Q: The target is a DUF6572 domain-containing protein from Xanthomonas: MVEEFDVIDAAGLSPDGRVGLMMFEHRDWSNPAQQLQDLHKKCQAYLSYAMDGEMARDNPQYAGRSVWIRLVAQVLPPSHVIPYLAQLKAALAKHQLEFQLAHYDPANESTGVNSLLVI

The starting nanobody is: EVQLVESGGGLVQPGGSLRLSCAASGRTFSSYSSGWYRQAPGKGRELVAGINGSGTATGYADSVKGRFTISRDNAKNTLYLQMNSLRPEDTAVYYCAFFVVSDVVVVRGPFAYWGQGTLVTVSS

Predicted complex (target, then binder):
């Protein structure tokens, strides 16, 4: 979860040969300042994991690959949160990491896990 | 809800073959990355083979490359593992898993559905 700063929630190999590092946000954005602060800390931990050699040590098949980071939100971020996500995306792009947003609600099985949102 | 039932395990001699199946019910399977994991006695659960939701990307543990093939049939809601040239070190309980992602071959993740497992024993 996003509030668990010392955990990589999920990692995988994408078809384009990049490594995906994924994090899951279960909270409803009722306290967006706290959620965004937690997200920044989580992204900083993910950046360090990708860049300091720990990712390659944990899985040698990931060594030397480009990385993307995905936030999987259970609750769709409201429109006033989107500009802050765009700032985070731009900051991570300076480190050649793509930031992605997806929506998945496990209680609503009609939500797809394969749909990226534009930010 | 997704429910997973593995089948196809059993006793086989070294050099033999088995085909594992994972029948799943619930949502459209093209929405889930999936994989086969195994746990030998006294060891942790390890990735054997993974596949993305559409079946366009696969990944294998080094110990099984060239011997095992993962595939999926989304029309039948079924995941497969073809296991050839089996060795005694392949003896384990094999689990299928489906992850709450669609486009990556997942090595680990917290949002997954797991089967109950099927035992594979490779012995003379």

A: All structures and binding effects here are computed, so they are plausible estimates rather than measurements.

Q: The first trial makes R108A and G109P in the binder's CDR3. Arg108 has a backbone hydrogen bond with target Ala11, and Gly109 grazes target Asp9 and Ala10. What happens?

A: The variant ranks far lower, so the starting design stays. It cannot be placed reliably on the target. Proline may distort the backbone, or the arginine may be missed; the changes cannot be separated.

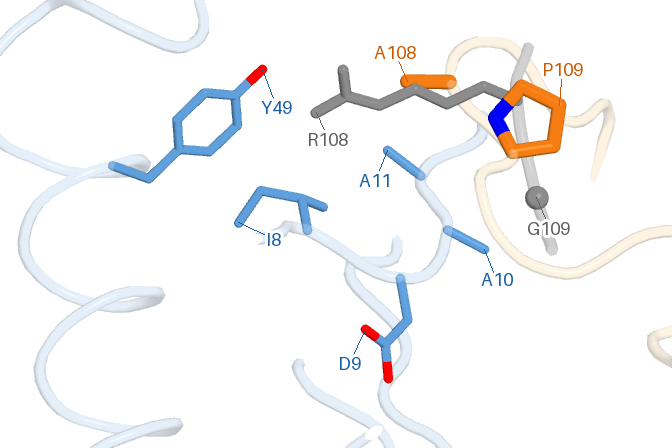
R108A and G109P near target Asp9, Ala10 and Ala11, with old side chains gray, new ones orange and target residues blue. Throughout, dashed lines are the polar contacts of just the one model drawn; a bond that most other predictions lack is treated as absent in the text.

Q: What about V100P, where the CDR3 valine rests against target Tyr104?

A: This is expected to help, and it becomes the running best. Pro100 keeps that contact, reaches target Phe24 and forms a backbone hydrogen bond to target Asn114, although binder Val104 loses target Gly12. The ring may suit these aromatic neighbors while steadying the loop.

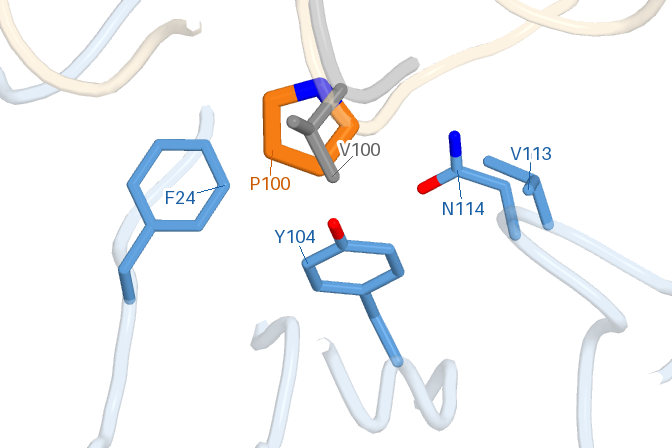
V100P with target Phe24, Tyr104 and Asn114.

Q: Binder Phe111, in CDR3, touches target Met1, Asp9 and Phe24. How does F111Y fare?

A: It ranks about the same and is not kept. Tyrosine retains those contacts and adds hydrogen bonds to target Glu4 and the Met1 backbone. These may only repay the cost of taking polar groups out of water.

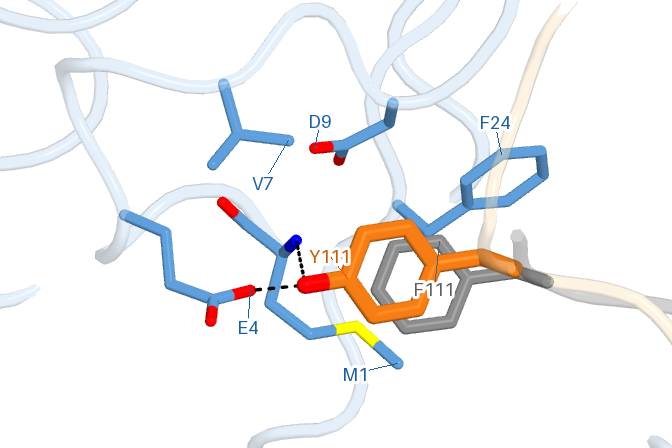
F111Y with target Met1, Glu4, Asp9 and Phe24.

Q: Its neighbor Pro110 lies against target Asp9. What does P110M do?

A: The result is superior by the score and is carried forward. Met110 touches target Val7 and Asp9 and makes a backbone hydrogen bond with Asp9. Proline has no backbone NH, so replacing it plausibly extends the pairing between the chains.

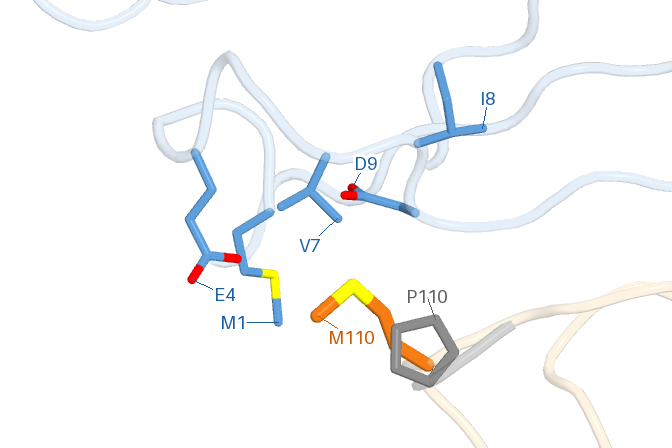
P110M with target Val7, Ile8 and Asp9.

Q: Now Y32K and V107A together. Tyr32, in CDR1, hydrogen-bonds to target Tyr104 and touches target Val113. Val107, in CDR3, pairs with the target's Ala11 backbone and contacts its Gly12 and Tyr62.

A: This is expected to be a much weaker binder and is dropped. Lys32 keeps only packing against target Tyr104, and Ala107 only its backbone bond. Binder Arg27 loses a hydrogen bond to target Pro106, while binder Thr28 gains contact with target Glu109. Both changes remove interactions, so either could be responsible.

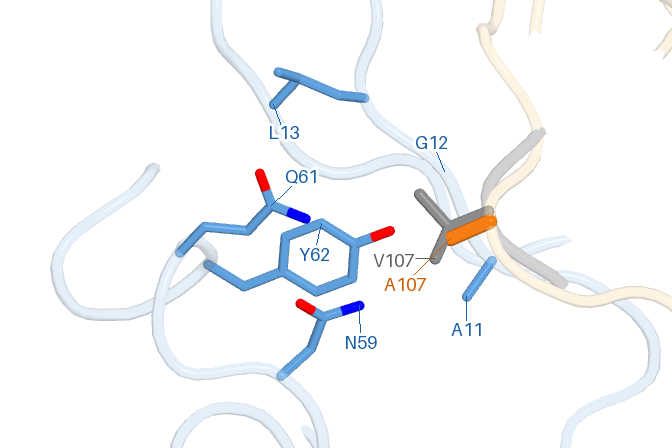
V107A with target Ala11, Gly12 and Tyr62.

Q: And R108V alone, at the binder arginine whose backbone pairs with target Ala11?

A: It ranks lower, so arginine stays. The backbone bond survives, but binder Ser102 loses a hydrogen bond to target Asn114. A short, branched side chain may suit this spot poorly, though the local contacts do not explain the drop.

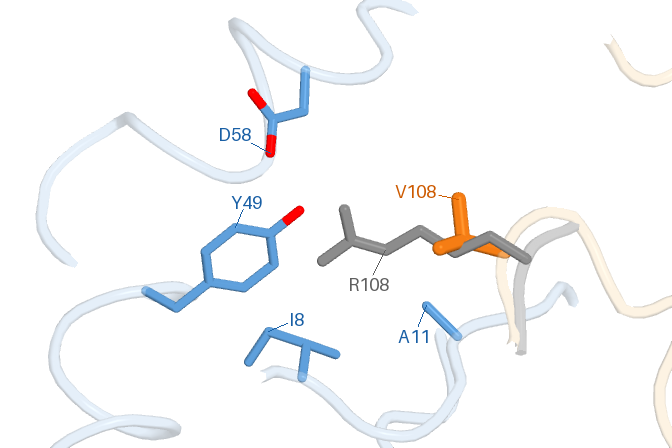
R108V with target Ile8, Ala11, Tyr49 and Asp58.

Q: In CDR3, Asp103 forms a salt bridge with target Arg70 and touches target Asn114. What follows from D103V?

A: It is expected to hurt greatly and is discarded. No dependable binding arrangement emerges. Valine cannot balance the arginine's positive charge, which suggests that the salt bridge anchors the loop.

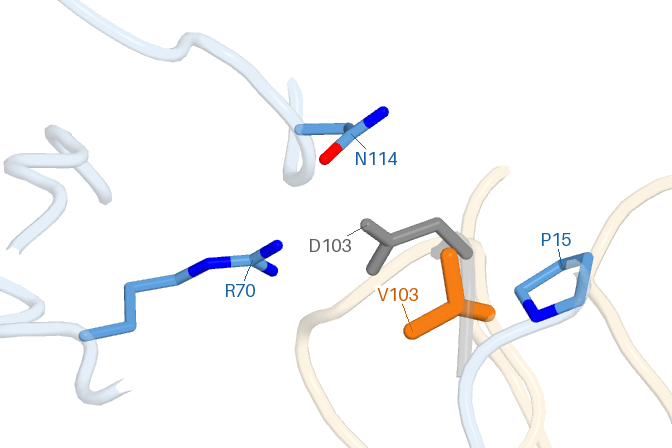
D103V laid onto the earlier design's pose, with target Pro15, Arg70 and Asn114.

Q: Binder Val107 bonds to the target's Ala11 backbone and sits against its Gly12 and Tyr62. How does V107I compare?

A: The two are roughly level by the score, and valine remains. Isoleucine holds on to Ala11 and Gly12 but loses Tyr62. A slightly larger aliphatic group apparently offers no better fit.

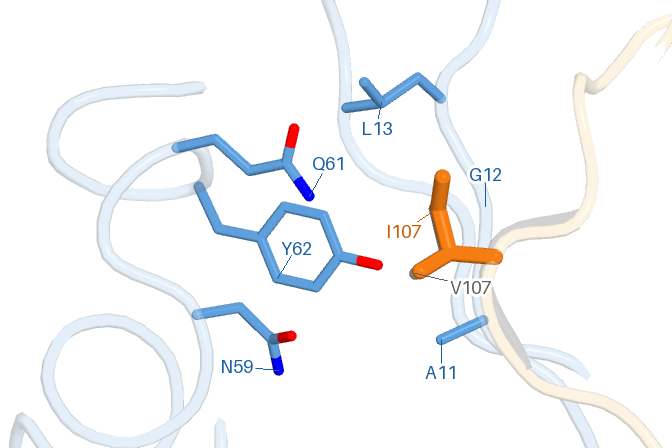
V107I with target Ala11, Gly12 and Tyr62.

Q: What about V107F, replacing the same valine with the same contacts?

A: This one is expected to be a stronger binder and becomes the running best. Phe107 preserves valine's contacts and adds packing against target Ala11, Val19 and Asn59. Binder Arg108 gains a hydrogen bond to target Tyr49, while binder Ser102 and Met110 lose their links to target Asn114 and Val7, respectively. The broad ring probably covers surface that valine and isoleucine cannot reach.

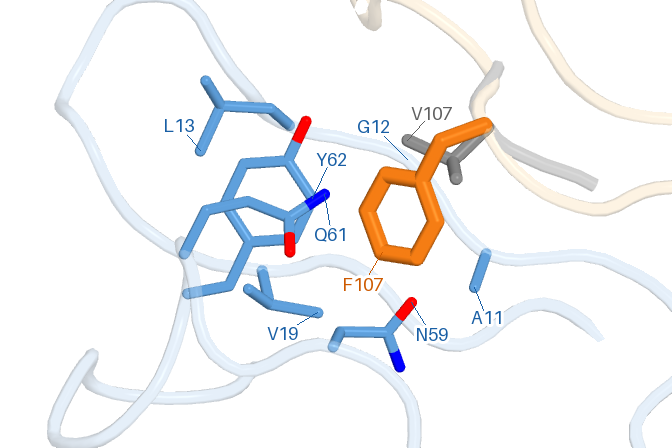
V107F with target Ala11, Gly12, Val19, Asn59 and Tyr62.

Q: F111Y returns on this background, where binder Phe111 touches target Met1 and Phe24. What is the result?

A: Again the ranking hardly moves, and phenylalanine stays. Tyrosine hydrogen-bonds to target Met1 and Glu4 and touches target Asp9, and binder Met110 regains target Val7. The ring that both residues share seems to be what matters.

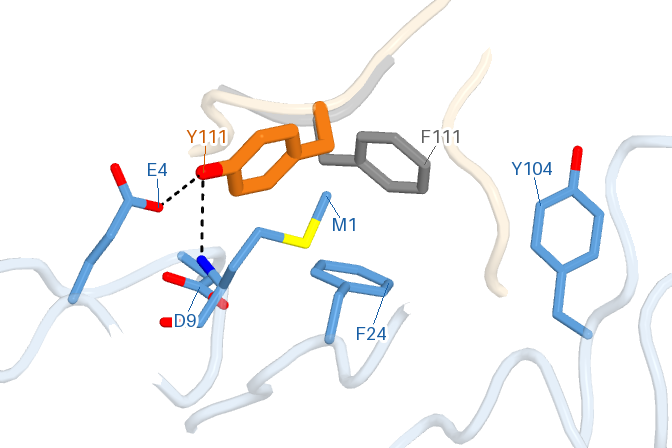
F111Y with target Met1, Glu4, Asp9 and Phe24.

Q: The next trial combines T28L and R108E. Thr28, in CDR1, only brushes target Glu109. Binder Arg108 now meets the target through packing at Ile8, hydrogen bonds at Ala11 and Tyr49, and a salt bridge at Asp58.

A: The pair is inferior by the score and is left behind. Leu28 remains peripheral, and Glu108 keeps only the backbone bond. Binder Phe107 trades packing on target Ala11, Gly12 and Val19 for Leu13 and Gln61. Repulsion between Glu108 and target Asp58 is a plausible cause, but this trial does not isolate it.

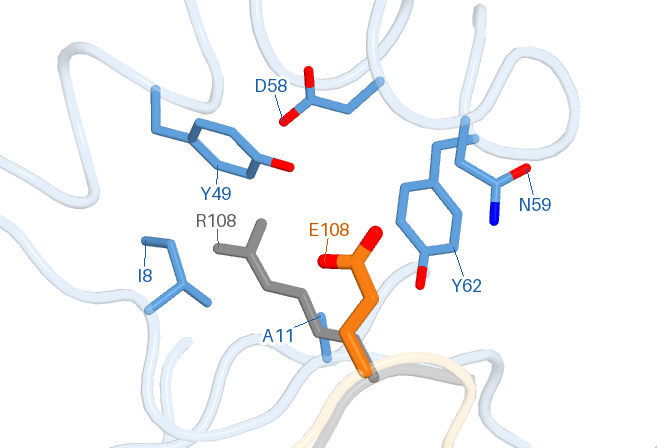
R108E with target Ile8, Ala11, Tyr49 and Asp58.

Q: How about S102I with F107K? In CDR3, Ser102 touches target Val113, and Phe107 lies across target Ala11, Gly12, Val19, Asn59 and Tyr62.

A: Together they rank far lower, and neither is kept. The predicted placement is too uncertain to assign contacts. Lysine puts a charge on a largely nonpolar patch, and isoleucine may crowd the serine's site; either could contribute.

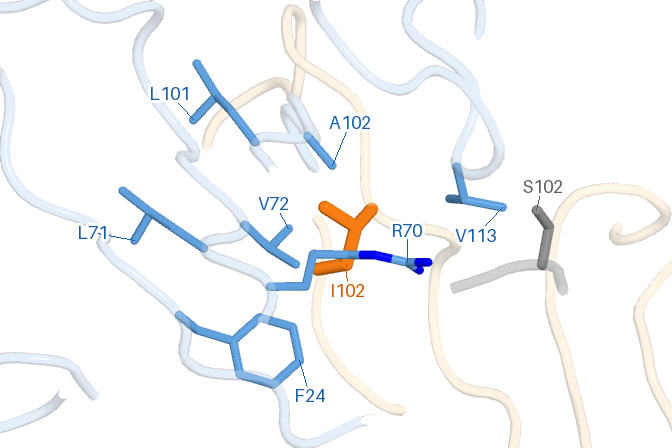
S102I laid onto the earlier design's pose, with target Phe24, Arg70 and Val113.

Q: Binder Tyr32 both packs against and hydrogen-bonds to target Tyr104. What does Y32I do by itself?

A: It is expected to hurt, so tyrosine stays. Ile32 touches target Val113 instead, and binder Tyr113 also loses its hydrogen bond to target Tyr104. This site appears to favor an aromatic ring bearing a hydroxyl, which neither isoleucine nor the earlier lysine supplies.

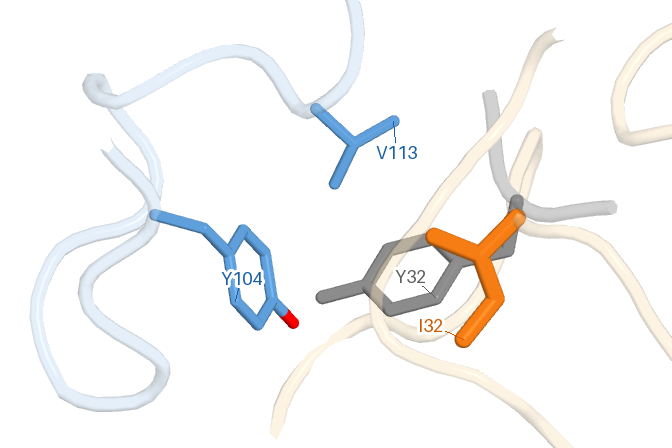
Y32I with target Tyr104 and Val113.

Q: Then A57L with R108W. Ala57, in CDR2, has no consistent contact, while binder Arg108 engages target Ile8, Ala11, Tyr49 and Asp58.

A: This pair ranks higher, and both changes enter the running best. Leu57 reaches target Leu13 and Pro15. Trp108 gives up Tyr49 and Asp58 but keeps the Ala11 backbone bond, lies against target Ile8 and Ala11, and hydrogen-bonds to the Ile8 backbone. Binder Phe107 loses target Val19. Added nonpolar contact may outweigh the lost salt bridge, though neither change can be credited alone.

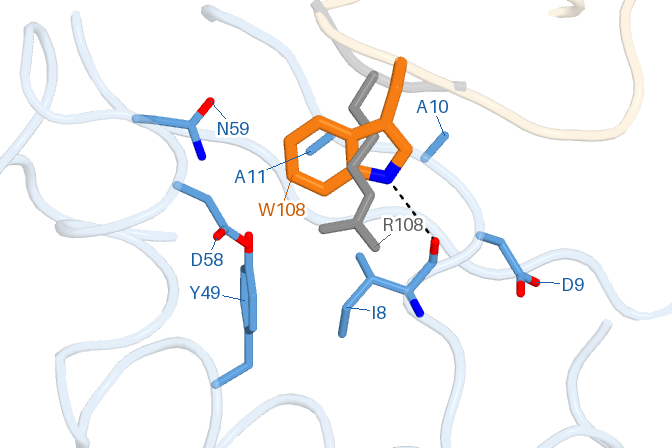
R108W with target Ile8, Ala11, Tyr49 and Asp58.

Q: What about D103W with F107T? Binder Asp103 touches target Pro15 and pairs its charge with target Arg70. Binder Phe107 contacts target Ala11, Gly12, Leu13, Asn59 and Tyr62.

A: A much weaker binder is expected, so the running best stands. The variant finds no trustworthy position on the target. It gives up both the negative charge at 103 and the ring at 107, and their shares of the loss are unknown.

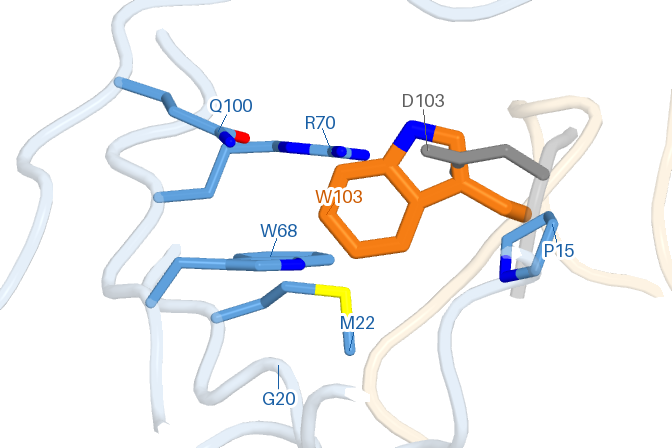
D103W laid onto the earlier design's pose, with target Pro15, Trp68 and Arg70.

Q: Which design is best overall?

A: The one carrying A57L, V100P, V107F, R108W and P110M. It ranks far higher than the start, and its interface is predicted with confidence.

Its sequence is: EVQLVESGGGLVQPGGSLRLSCAASGRTFSSYSSGWYRQAPGKGRELVAGINGSGTLTGYADSVKGRFTISRDNAKNTLYLQMNSLRPEDTAVYYCAFFPVSDVVVFWGMFAYWGQGTLVTVSS

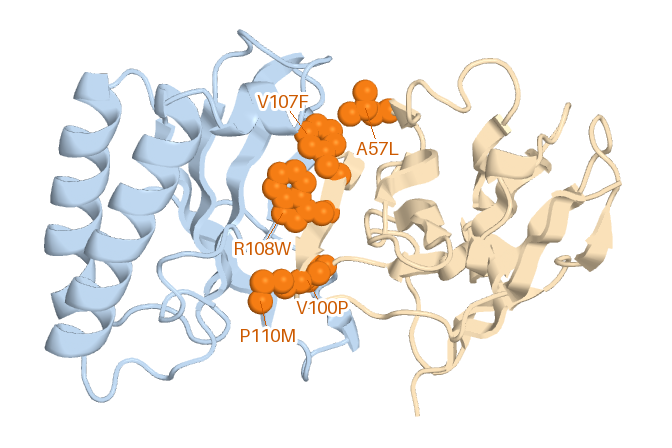
The final complex, with the target pale blue, the binder pale orange and side chains that differ from the start as orange spheres.

Q: What does this target want from a binder?

A: The predictions favor a CDR3 that pairs its backbone with the target's, binder positions 105, 107, 108 and 110 meeting target Leu13, Ala11 and Asp9. Along that stretch they favor an aromatic ring at 107, methionine over proline at 110, and a large side chain at 108, either arginine or, alongside Leu57, tryptophan.

They also favor a negative charge at binder 103 facing target Arg70, and binder Tyr32 and Pro100 against target Tyr104. Nonpolar packing completes the modelled interface: binder Val101 and Val104 on target Met22, binder Phe111 on target Met1 and Phe24, and binder Leu57 on target Leu13 and Pro15.

In the binder, the predictions argue against removing Asp103 or Tyr32, or putting valine at 108. Small or charged residues at 107, glutamate at 108, isoleucine at 102 and proline at 109 also look unfavorable, though only from paired changes. Extra hydrogen bonds at 111 bring no expected gain.